Student: Which surface of the target, a bacterial cupin type-2 domain-containing protein, does this minibinder cover? These are the sequences.

Target: MDVETALNMISVVDLSEGKRTDLPDGSWVCELVSGPLNGAECTTMGFSTWRPGASTRQMVHETEEMAFIVSGEGKLSVGDKFVSYKAGQGVLIPAGVPHGVVNDSDQDMTMVYIFSHPEYPPTKAAGES

Starting binder: DDLDDLLDYLVRNADRFNAEDWARLEERVREALEKYGEAAQEKIRAVVERFREDEYHKSQGRFFAMYFLEDILDDADASLFR

Backbone model:
């Protein structure tokens, strides 16, 4: 493959160009790499911001999720337990693990998130009530 | 009716909502709750229950919609005891 062909296959996406989805509390996620956006075969990557006081319901992904915490701090809620994380840390959420995002701090928490799936993976609500 | 249509619109389009869309939707859902009380609550609860079925969903916005509706229901339940 020559260099010019390789350059045309590379995708560089500004945060303003991604697929943004807002939550009602002002938190948001922005998909930057995926099959639909730029032809990724195996992986989704994006950026998310979680406002102070954010607390999601718990979900279960069919595939792995990973994250790198860019700024701030927060927690995963896993059942009735919590796992704390902060800027500079990598996070692995194995497939099948119920989890939610909690930011009980007074500042935004931001992260790069990754799914081992070329788009938002098959996901269901946690808890069989 | 208008609430059924509103909830269907929410479920189908949540991936595309910005903050203004959520604010307008919240206002309309809360107006329906104020006007119709328990009947509106039951319709909203039915939508949430469908989301919580064991079926997998591939739309992140639909889960944001579920969070939104559950928070509204929690607020409404708390108000019933005041």
């Amino acid at each position: 493959m020559d260099v010019e062909t390789a350059l045309n296959m590379i995708s560089v996406v500004d945060l303003s160009e991604g697929k943004r989805t807002d939550l009602p509390d002002g938190s948001w996620v922005c998909e930057l790499v995926s099959g639909p956006l730029n032809g990724a075969e195996c992986t989704t990557m994006g950026f998310s911001t979680w406002r102070p006081g954010a607390s999601t319901r718990q979900m279960v992904h069919e595939t792995e999720e990973m994250a790198f915490i860019v700024s701030g701090e927060g927690k995963l809620s896993v059942g009735d337990k919590f796992v704390s994380y902060k800027a500079g840390q990598g996070v692995l959420i194995p497939a099948g693990v119920p989890h939610g995002v909690v930011n009980d701090s007074d500042q935004d928490m931001t992260m790069v998130y990754i799914f081992s799936h070329p788009e938002y993976p098959p996901t269901k609500a946690a808890g069989e009530s | 009716d208008d609430l059924d249509d509103l909830l269907d619109y929410l479920v189908r389009n949540a991936d595309r909502f910005n903050a203004e869309d959520w604010a307008r939707l919240e206002e309309r859902v809360r107006e329906a709750l104020e006007k119709y009380g328990e009947a509106a609550q039951e319709k909203i609860r039915a939508v949430v229950e469908r989301f919580r079925e064991d079926e997998y969903h591939k739309s992140q916005g639909r889960f944001f919609a579920m969070y939104f509706l559950e928070d509204i229901l929690d607020d409404a339940d708390a108000s019933l005891f005041r």

Tutor: It covers a patch of strands and loops: target residues Thr21 to Pro24, Val29, Thr56 to Met59, and the stretch from Tyr120 to Ala126. The binder meets it mainly with helix 4, the preceding loop and Trp22 of helix 2. All structures and binding effects here are computed, and none is measured.

Student: After R52L+E70Q, does predicted binding go down?

Tutor: No, it stays about level. In helix 3, binder Leu52 gives up arginine's hydrogen bond to the backbone of target Ala126. In helix 4, Gln70 still lies against target Arg57 but cannot form glutamate's salt bridge. Neither bond seems essential, and the starting design remains the running best.

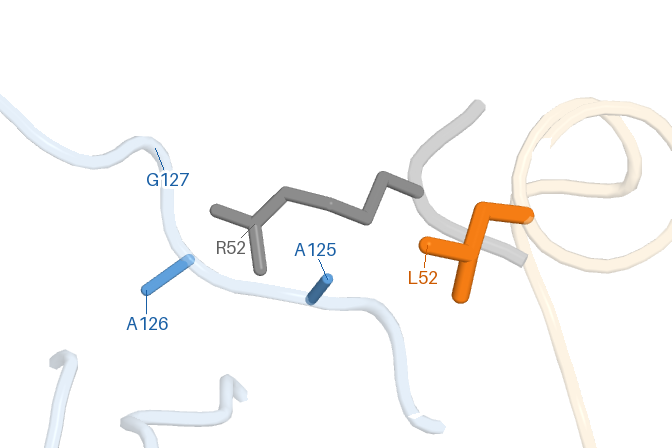
R52L is shown near target Ala125 and Ala126, with the old side chain gray, the new one orange and the target's residues blue. These views use one predicted model apiece and draw its polar contacts as dashes; the text counts only contacts that most of the models share.

Student: Before I order Y56Q+E70Y, is it expected to hurt binding?

Tutor: No, it is predicted to be essentially neutral, and it isn't kept. Binder Tyr56, in the loop, rests on target Pro122, Thr123 and Lys124. Glutamine keeps the Pro122 contact and makes a backbone hydrogen bond with Thr123, as binder His57 loses its own. Binder Tyr70 only grazes target Arg57, so that salt bridge again looks dispensable.

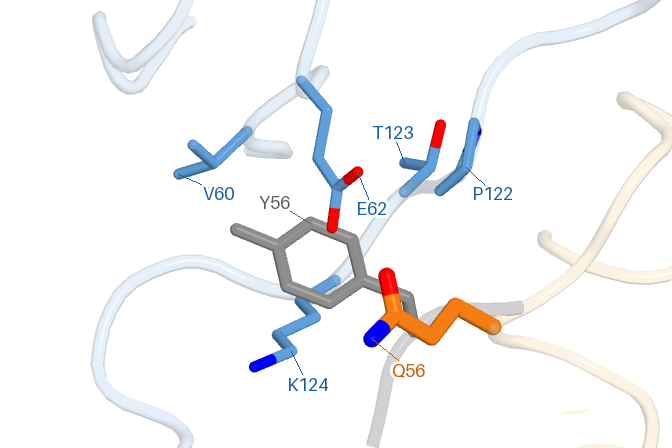
Y56Q is shown with target Pro122, Thr123 and Lys124.

Student: Is predicted binding enhanced by E55G+Y67F?

Tutor: Yes, enhanced, and this becomes the running best. Binder Phe67, in helix 4, lacks tyrosine's hydrogen bond to the backbone of target Arg57 but still sits against Arg57 and Met59, suggesting that the ring matters more than the hydroxyl. Binder Phe64 shifts from target Thr21 and Val29 to Trp50. Loop position 55 hardly meets the target before or after, though glycine might help the loop bend, so the credit cannot be divided.

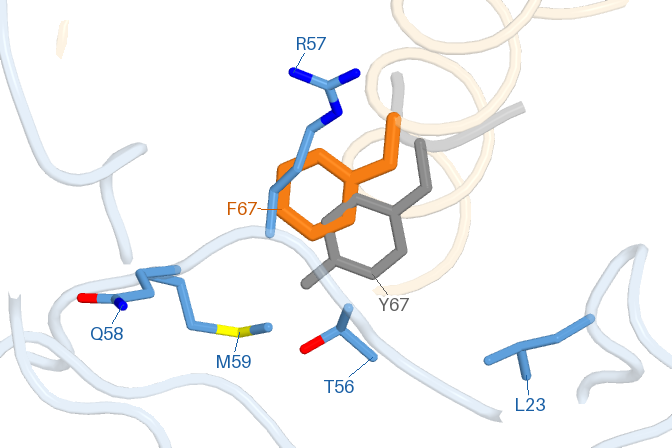
Y67F is shown with target Thr56, Arg57 and Met59.

Student: Is E70D+D74Y bad news for predicted binding?

Tutor: Yes, bad news, so it is dropped. Binder Glu70 and Asp74, both in helix 4, form salt bridges with target Arg57. The shorter Asp70 scarcely reaches it, and Tyr74 finds no lasting partner. Giving up the bridge from position 70 is tolerable in earlier trials, so the trouble may be Tyr74, the combined loss, or aspartate's short reach.

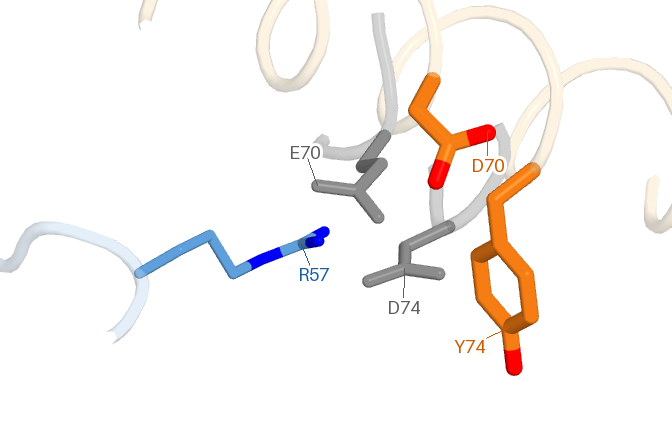
E70D and D74Y are shown with target Arg57.

Student: Does F67L+E70D cost us any predicted binding?

Tutor: Yes, the model loses binding, and the running best stands. Binder Leu67 keeps target Arg57 but loses Met59, perhaps because it is smaller than the ring. Binder Asp70 does form a salt bridge with Arg57 here, but no longer packs against it and sits near the like charge of target Glu128. Either change could be responsible.

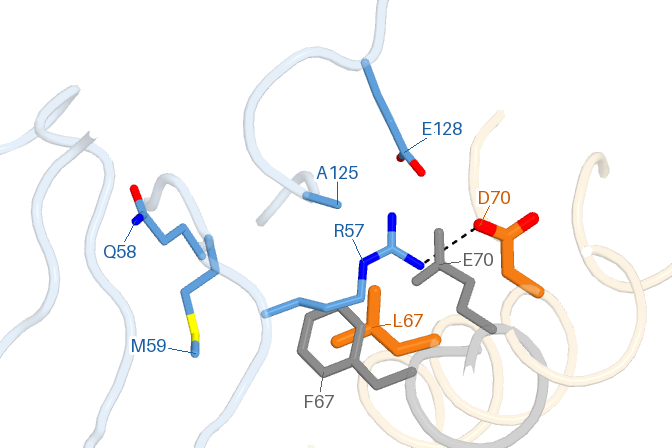
F67L and E70D are shown with target Arg57, Met59 and Glu128.

Student: Should D15Q+F68L bind better or worse than the running best?

Tutor: Worse; predicted binding drops, so we leave it. Binder Gln15, in a loop, gains a hydrogen bond to target Thr21, which aspartate only brushes. In helix 4, however, Leu68 largely loses phenylalanine's contact with target Pro24. Aromatic rings stack well on proline, and an exposed hydrogen bond may be poor compensation.

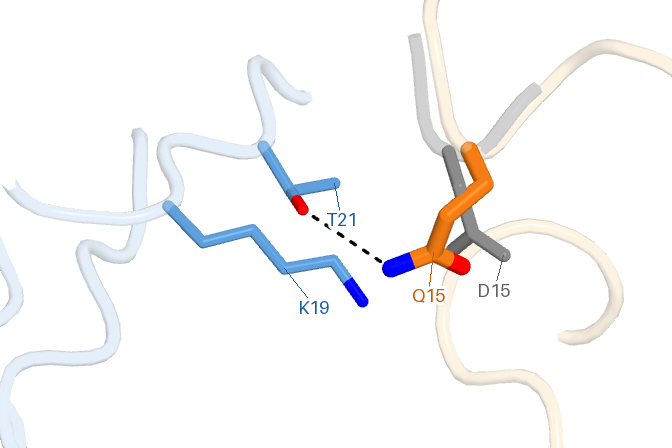
D15Q is shown with target Lys19 and Thr21.

Student: With F64N+F67Y, does computed binding fall?

Tutor: Yes, it falls sharply, and the pair is discarded. The model cannot place the binder reliably, so there are no new contacts to read. Binder Phe64, in helix 4, had lain against target Leu23 and Trp50, a greasy spot ill suited to small, polar asparagine. Since Tyr67 is tolerated in the starting design, Asn64 is the likelier cause.

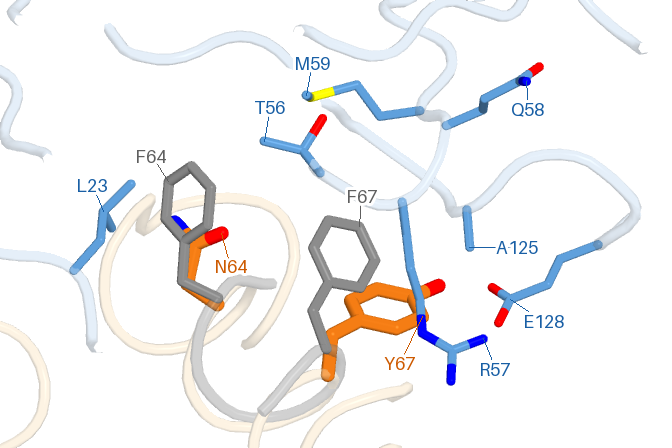
F64N and F67Y are shown with target Leu23, Arg57 and Met59.

Student: Before W22I+F63H goes on the order sheet, is it expected to harm binding?

Tutor: Yes, predicted binding suffers badly, with no trustworthy bound structure, so it stays off. Binder Trp22 had covered target Asp22, Leu23 and Pro24 and hydrogen-bonded to the Asp22 backbone, a bond isoleucine's side chain cannot make. Binder Phe63, in helix 4, had lain against target Tyr120 and Thr123 to Ala125, where histidine may be too polar. Either loss might be enough.

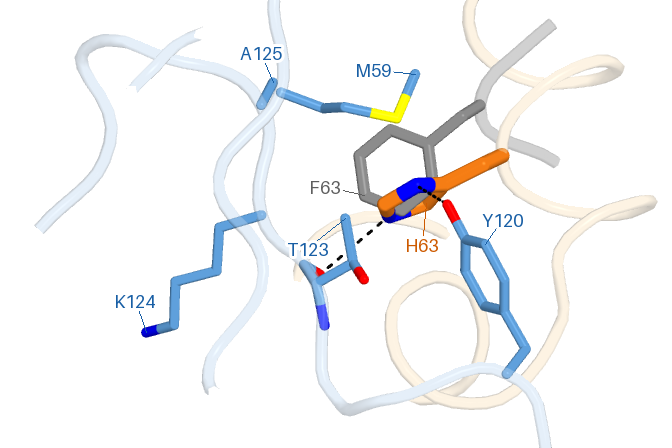
F63H is shown with target Tyr120, Thr123, Lys124 and Ala125.

Student: Does W22Y+H57E+F63R enhance binding in the model?

Tutor: No, it is greatly diminished and not kept, and again the binder's placement is uncertain. Binder Tyr22 is smaller than tryptophan, and Arg63 brings a charge where a nonpolar ring sat, near target Lys124. Binder His57 bonded to target Thr123 through its backbone, which glutamate could also do, so I suspect the other changes more.

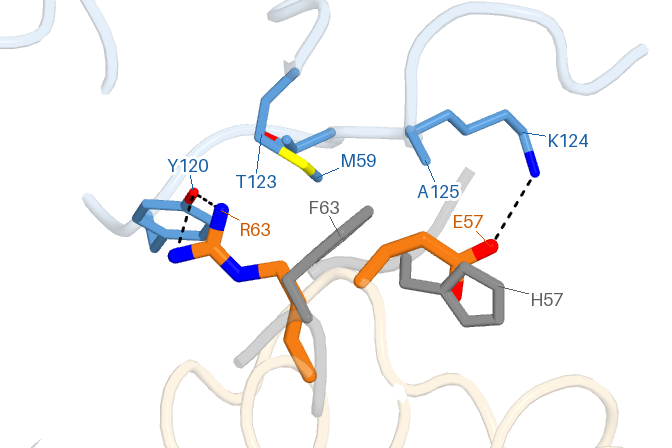
H57E and F63R are shown with target Tyr120, Thr123 and Lys124.

Student: Is G55L+Y56N+S59L bad news for the binder?

Tutor: Yes, very bad news for predicted binding, and it is set aside. In the binder's loop, Leu55 gains contact with target Lys124, but Asn56 loses tyrosine's hold on target Glu62 and Pro122 to Lys124. Leu59, like serine, only skims the target. The backbone bond from binder His57 to target Thr123 also goes, suggesting that the loop no longer seats properly.

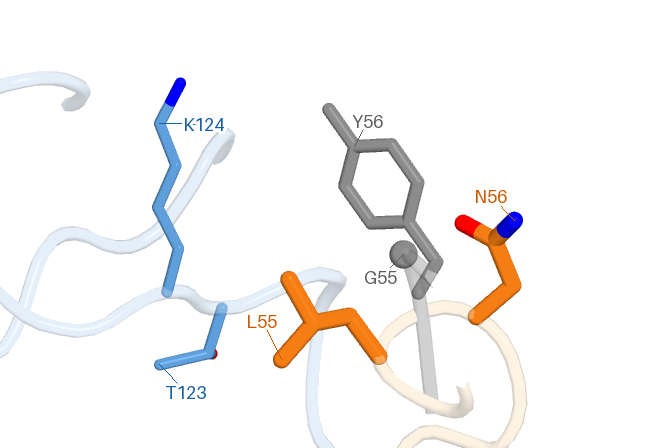
G55L and Y56N are shown with target Thr123 and Lys124, with the old binder laid onto the new pose.

Student: Does E26R+R50Q+Q60L cost anything in binding?

Tutor: No, it gains predicted binding and becomes the running best. In helix 4, binder Gln60 touched only target Tyr120, whereas leucine also reaches Thr21 and Val29, plausibly burying more nonpolar surface. In helix 2, Arg26 hydrogen-bonds to the backbone of target Pro24, where glutamate had no steady partner. Binder position 50, in helix 3, makes no lasting contact either way. Leu60 and Arg26 may both contribute.

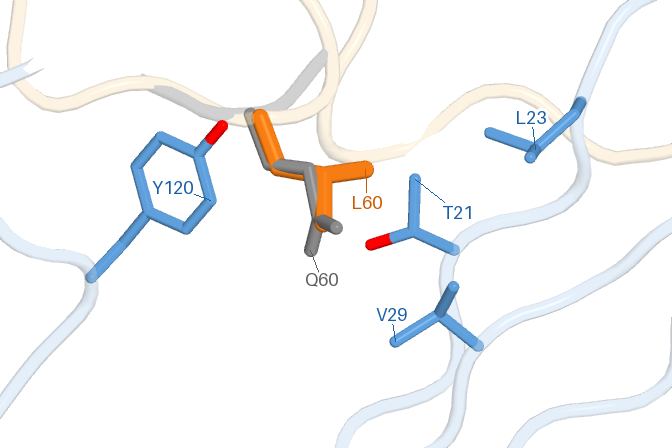
Q60L is shown with target Thr21, Val29 and Tyr120.

Student: I'm deciding on R52E+Y56F. Is it predicted to bind better or worse than the running best?

Tutor: Far worse; predicted binding drops steeply, so pass on it. Binder Glu52 loses arginine's contacts with target Ala125 and Ala126, and Phe56 loses all of tyrosine's steady contacts. Leucine is tolerated at 52, so the negative charge may be at fault, perhaps repelling target Glu128. Alternatively, position 56 may need a polar tip near target Glu62. The contacts don't settle it.

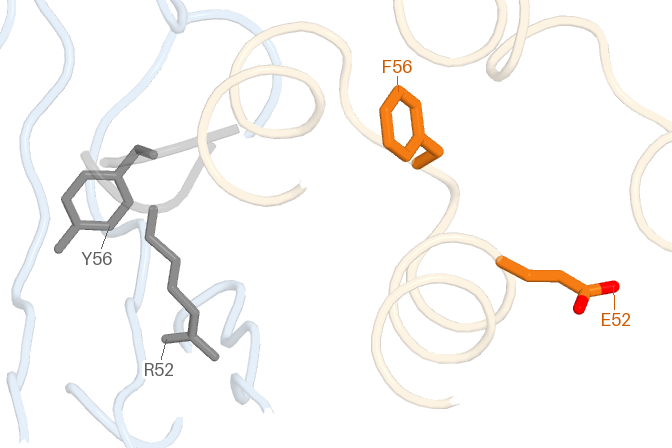
R52E and Y56F are shown with the old binder laid onto the new pose, and no target residue is close enough to be drawn.

Student: After K58I+F63M, is predicted binding going down?

Tutor: No, it goes up instead, giving a new running best. Binder Met63 keeps phenylalanine's contacts with target Met59, Thr123 and Lys124, though not Ala125. In the loop, Ile58 gives up lysine's contact with target Pro122, and the backbone bond to target Thr123 passes from binder His57 to Tyr56. These contacts don't clearly explain the gain, but they suggest that position 63 needs nonpolar bulk and can do without a ring.

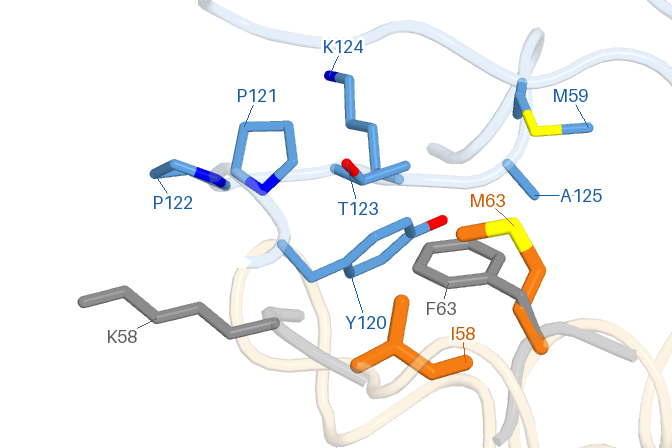
K58I and F63M are shown with target Met59, Pro122, Thr123 and Lys124.

Student: Before I order A19L+S59R, should I expect it to hurt binding?

Tutor: Yes, predicted binding suffers, and the running best is unchanged. Binder Leu19, in helix 2, gains a contact with target Gly26, but Arg59 puts a positive charge near target Lys19, where serine was neutral. Binder Met63 and Phe64 also lose target Met59 and Trp50, respectively. Repulsion may contribute, or simply bulk, since Leu59 also belongs to a weaker design.

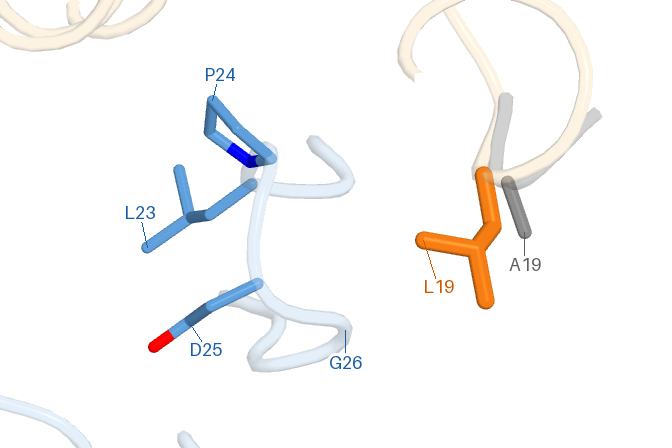
A19L is shown with target Pro24, Asp25 and Gly26.

Student: Is computed binding enhanced by A14V+Y56G+F64Q?

Tutor: No, it is strongly diminished, so these are left behind. Binder loop position 14 has no steady contact before or after. Gly56 keeps the backbone bond to target Thr123 but loses everything tyrosine's side chain supplied. Binder Gln64 retains target Leu23 while losing Trp50, Thr56 and Met59. As with asparagine, a polar amide seems a poor match there, though Gly56 may share the blame.

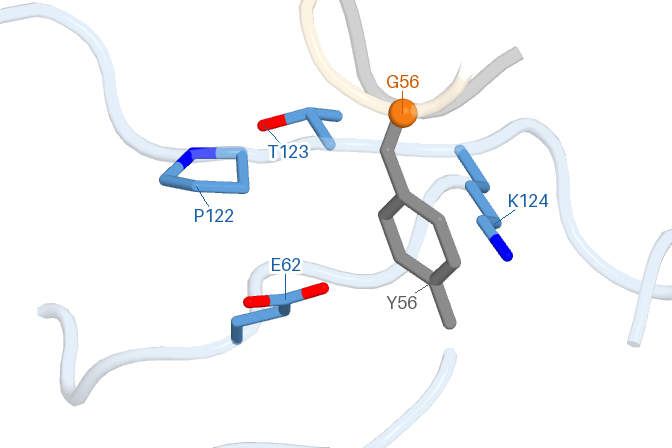
Y56G is shown with target Glu62, Pro122, Thr123 and Lys124.

Student: Is Y56K+E70M bad news for binding?

Tutor: No, the prediction is good news, and both changes are kept. Binder Lys56 forms a salt bridge with target Glu62, which tyrosine merely touched, while keeping contact with Pro122 and Lys124 and the backbone bond to Thr123. Binder Met70 gives up glutamate's polar bonds to target Arg57 but still lies along it. A long side chain with a polar tip seems to suit 56, and a long, flexible one 70, though their effects aren't separated.

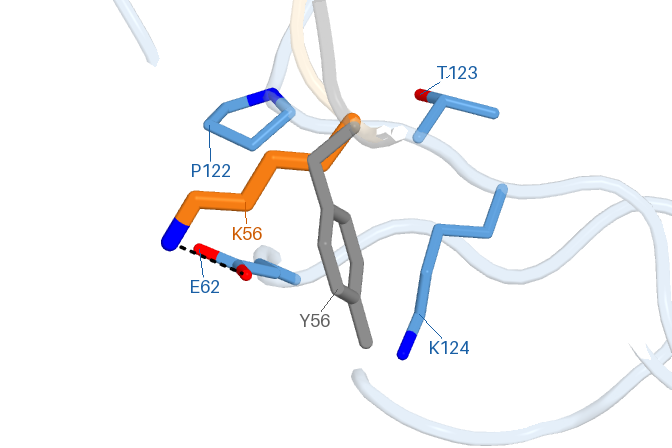
Y56K is shown with target Glu62, Pro122, Thr123 and Lys124.

Student: Which design is best overall?

Tutor: This last one, carrying E26R+R50Q+E55G+Y56K+K58I+Q60L+F63M+Y67F+E70M. It is predicted to bind far better than the start, with a confidently modelled interface.

Final binder: DDLDDLLDYLVRNADRFNAEDWARLRERVREALEKYGEAAQEKIRAVVEQFREDGKHISLGRMFAMFFLMDILDDADASLFR

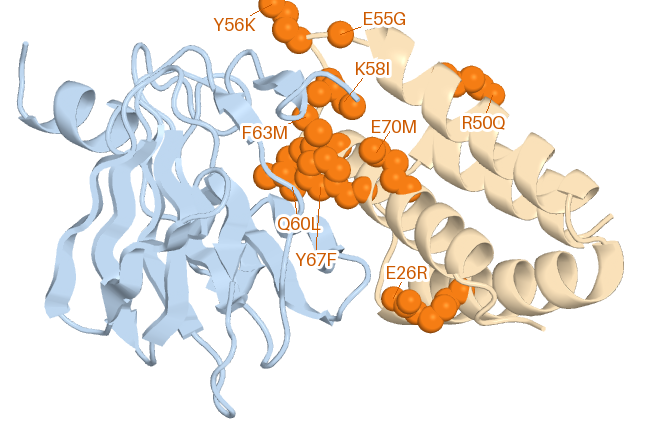
The whole final complex is shown with the target pale blue, the binder pale orange and the side chains that differ from the start as orange spheres.

Student: So what does this target want from a binder?

Tutor: The predictions favor a nonpolar face on binder helix 4: Leu60 on target Thr21, Val29 and Tyr120; Met63 on Met59 and Thr123 to Ala125; Phe64 on Leu23 and Trp50; Phe67 on Arg57 and Met59; and Phe68 on Pro24. Binder Trp22 and Arg26 add hydrogen bonds to the target's backbone. At the edges, they favor binder Lys56 paired with target Glu62, and binder Met70, Asp71 and Asp74 around target Arg57.

They disfavor designs that replace binder Trp22, put polar side chains at 63 or 64, shrink the rings at 67 or 68 to leucine, or add bulk at 59. The same goes for glutamate at 52, aspartate at 70, tyrosine at 74, and a short or wholly nonpolar residue at 56. Because every trial combines changes, each of these preferences is an inference.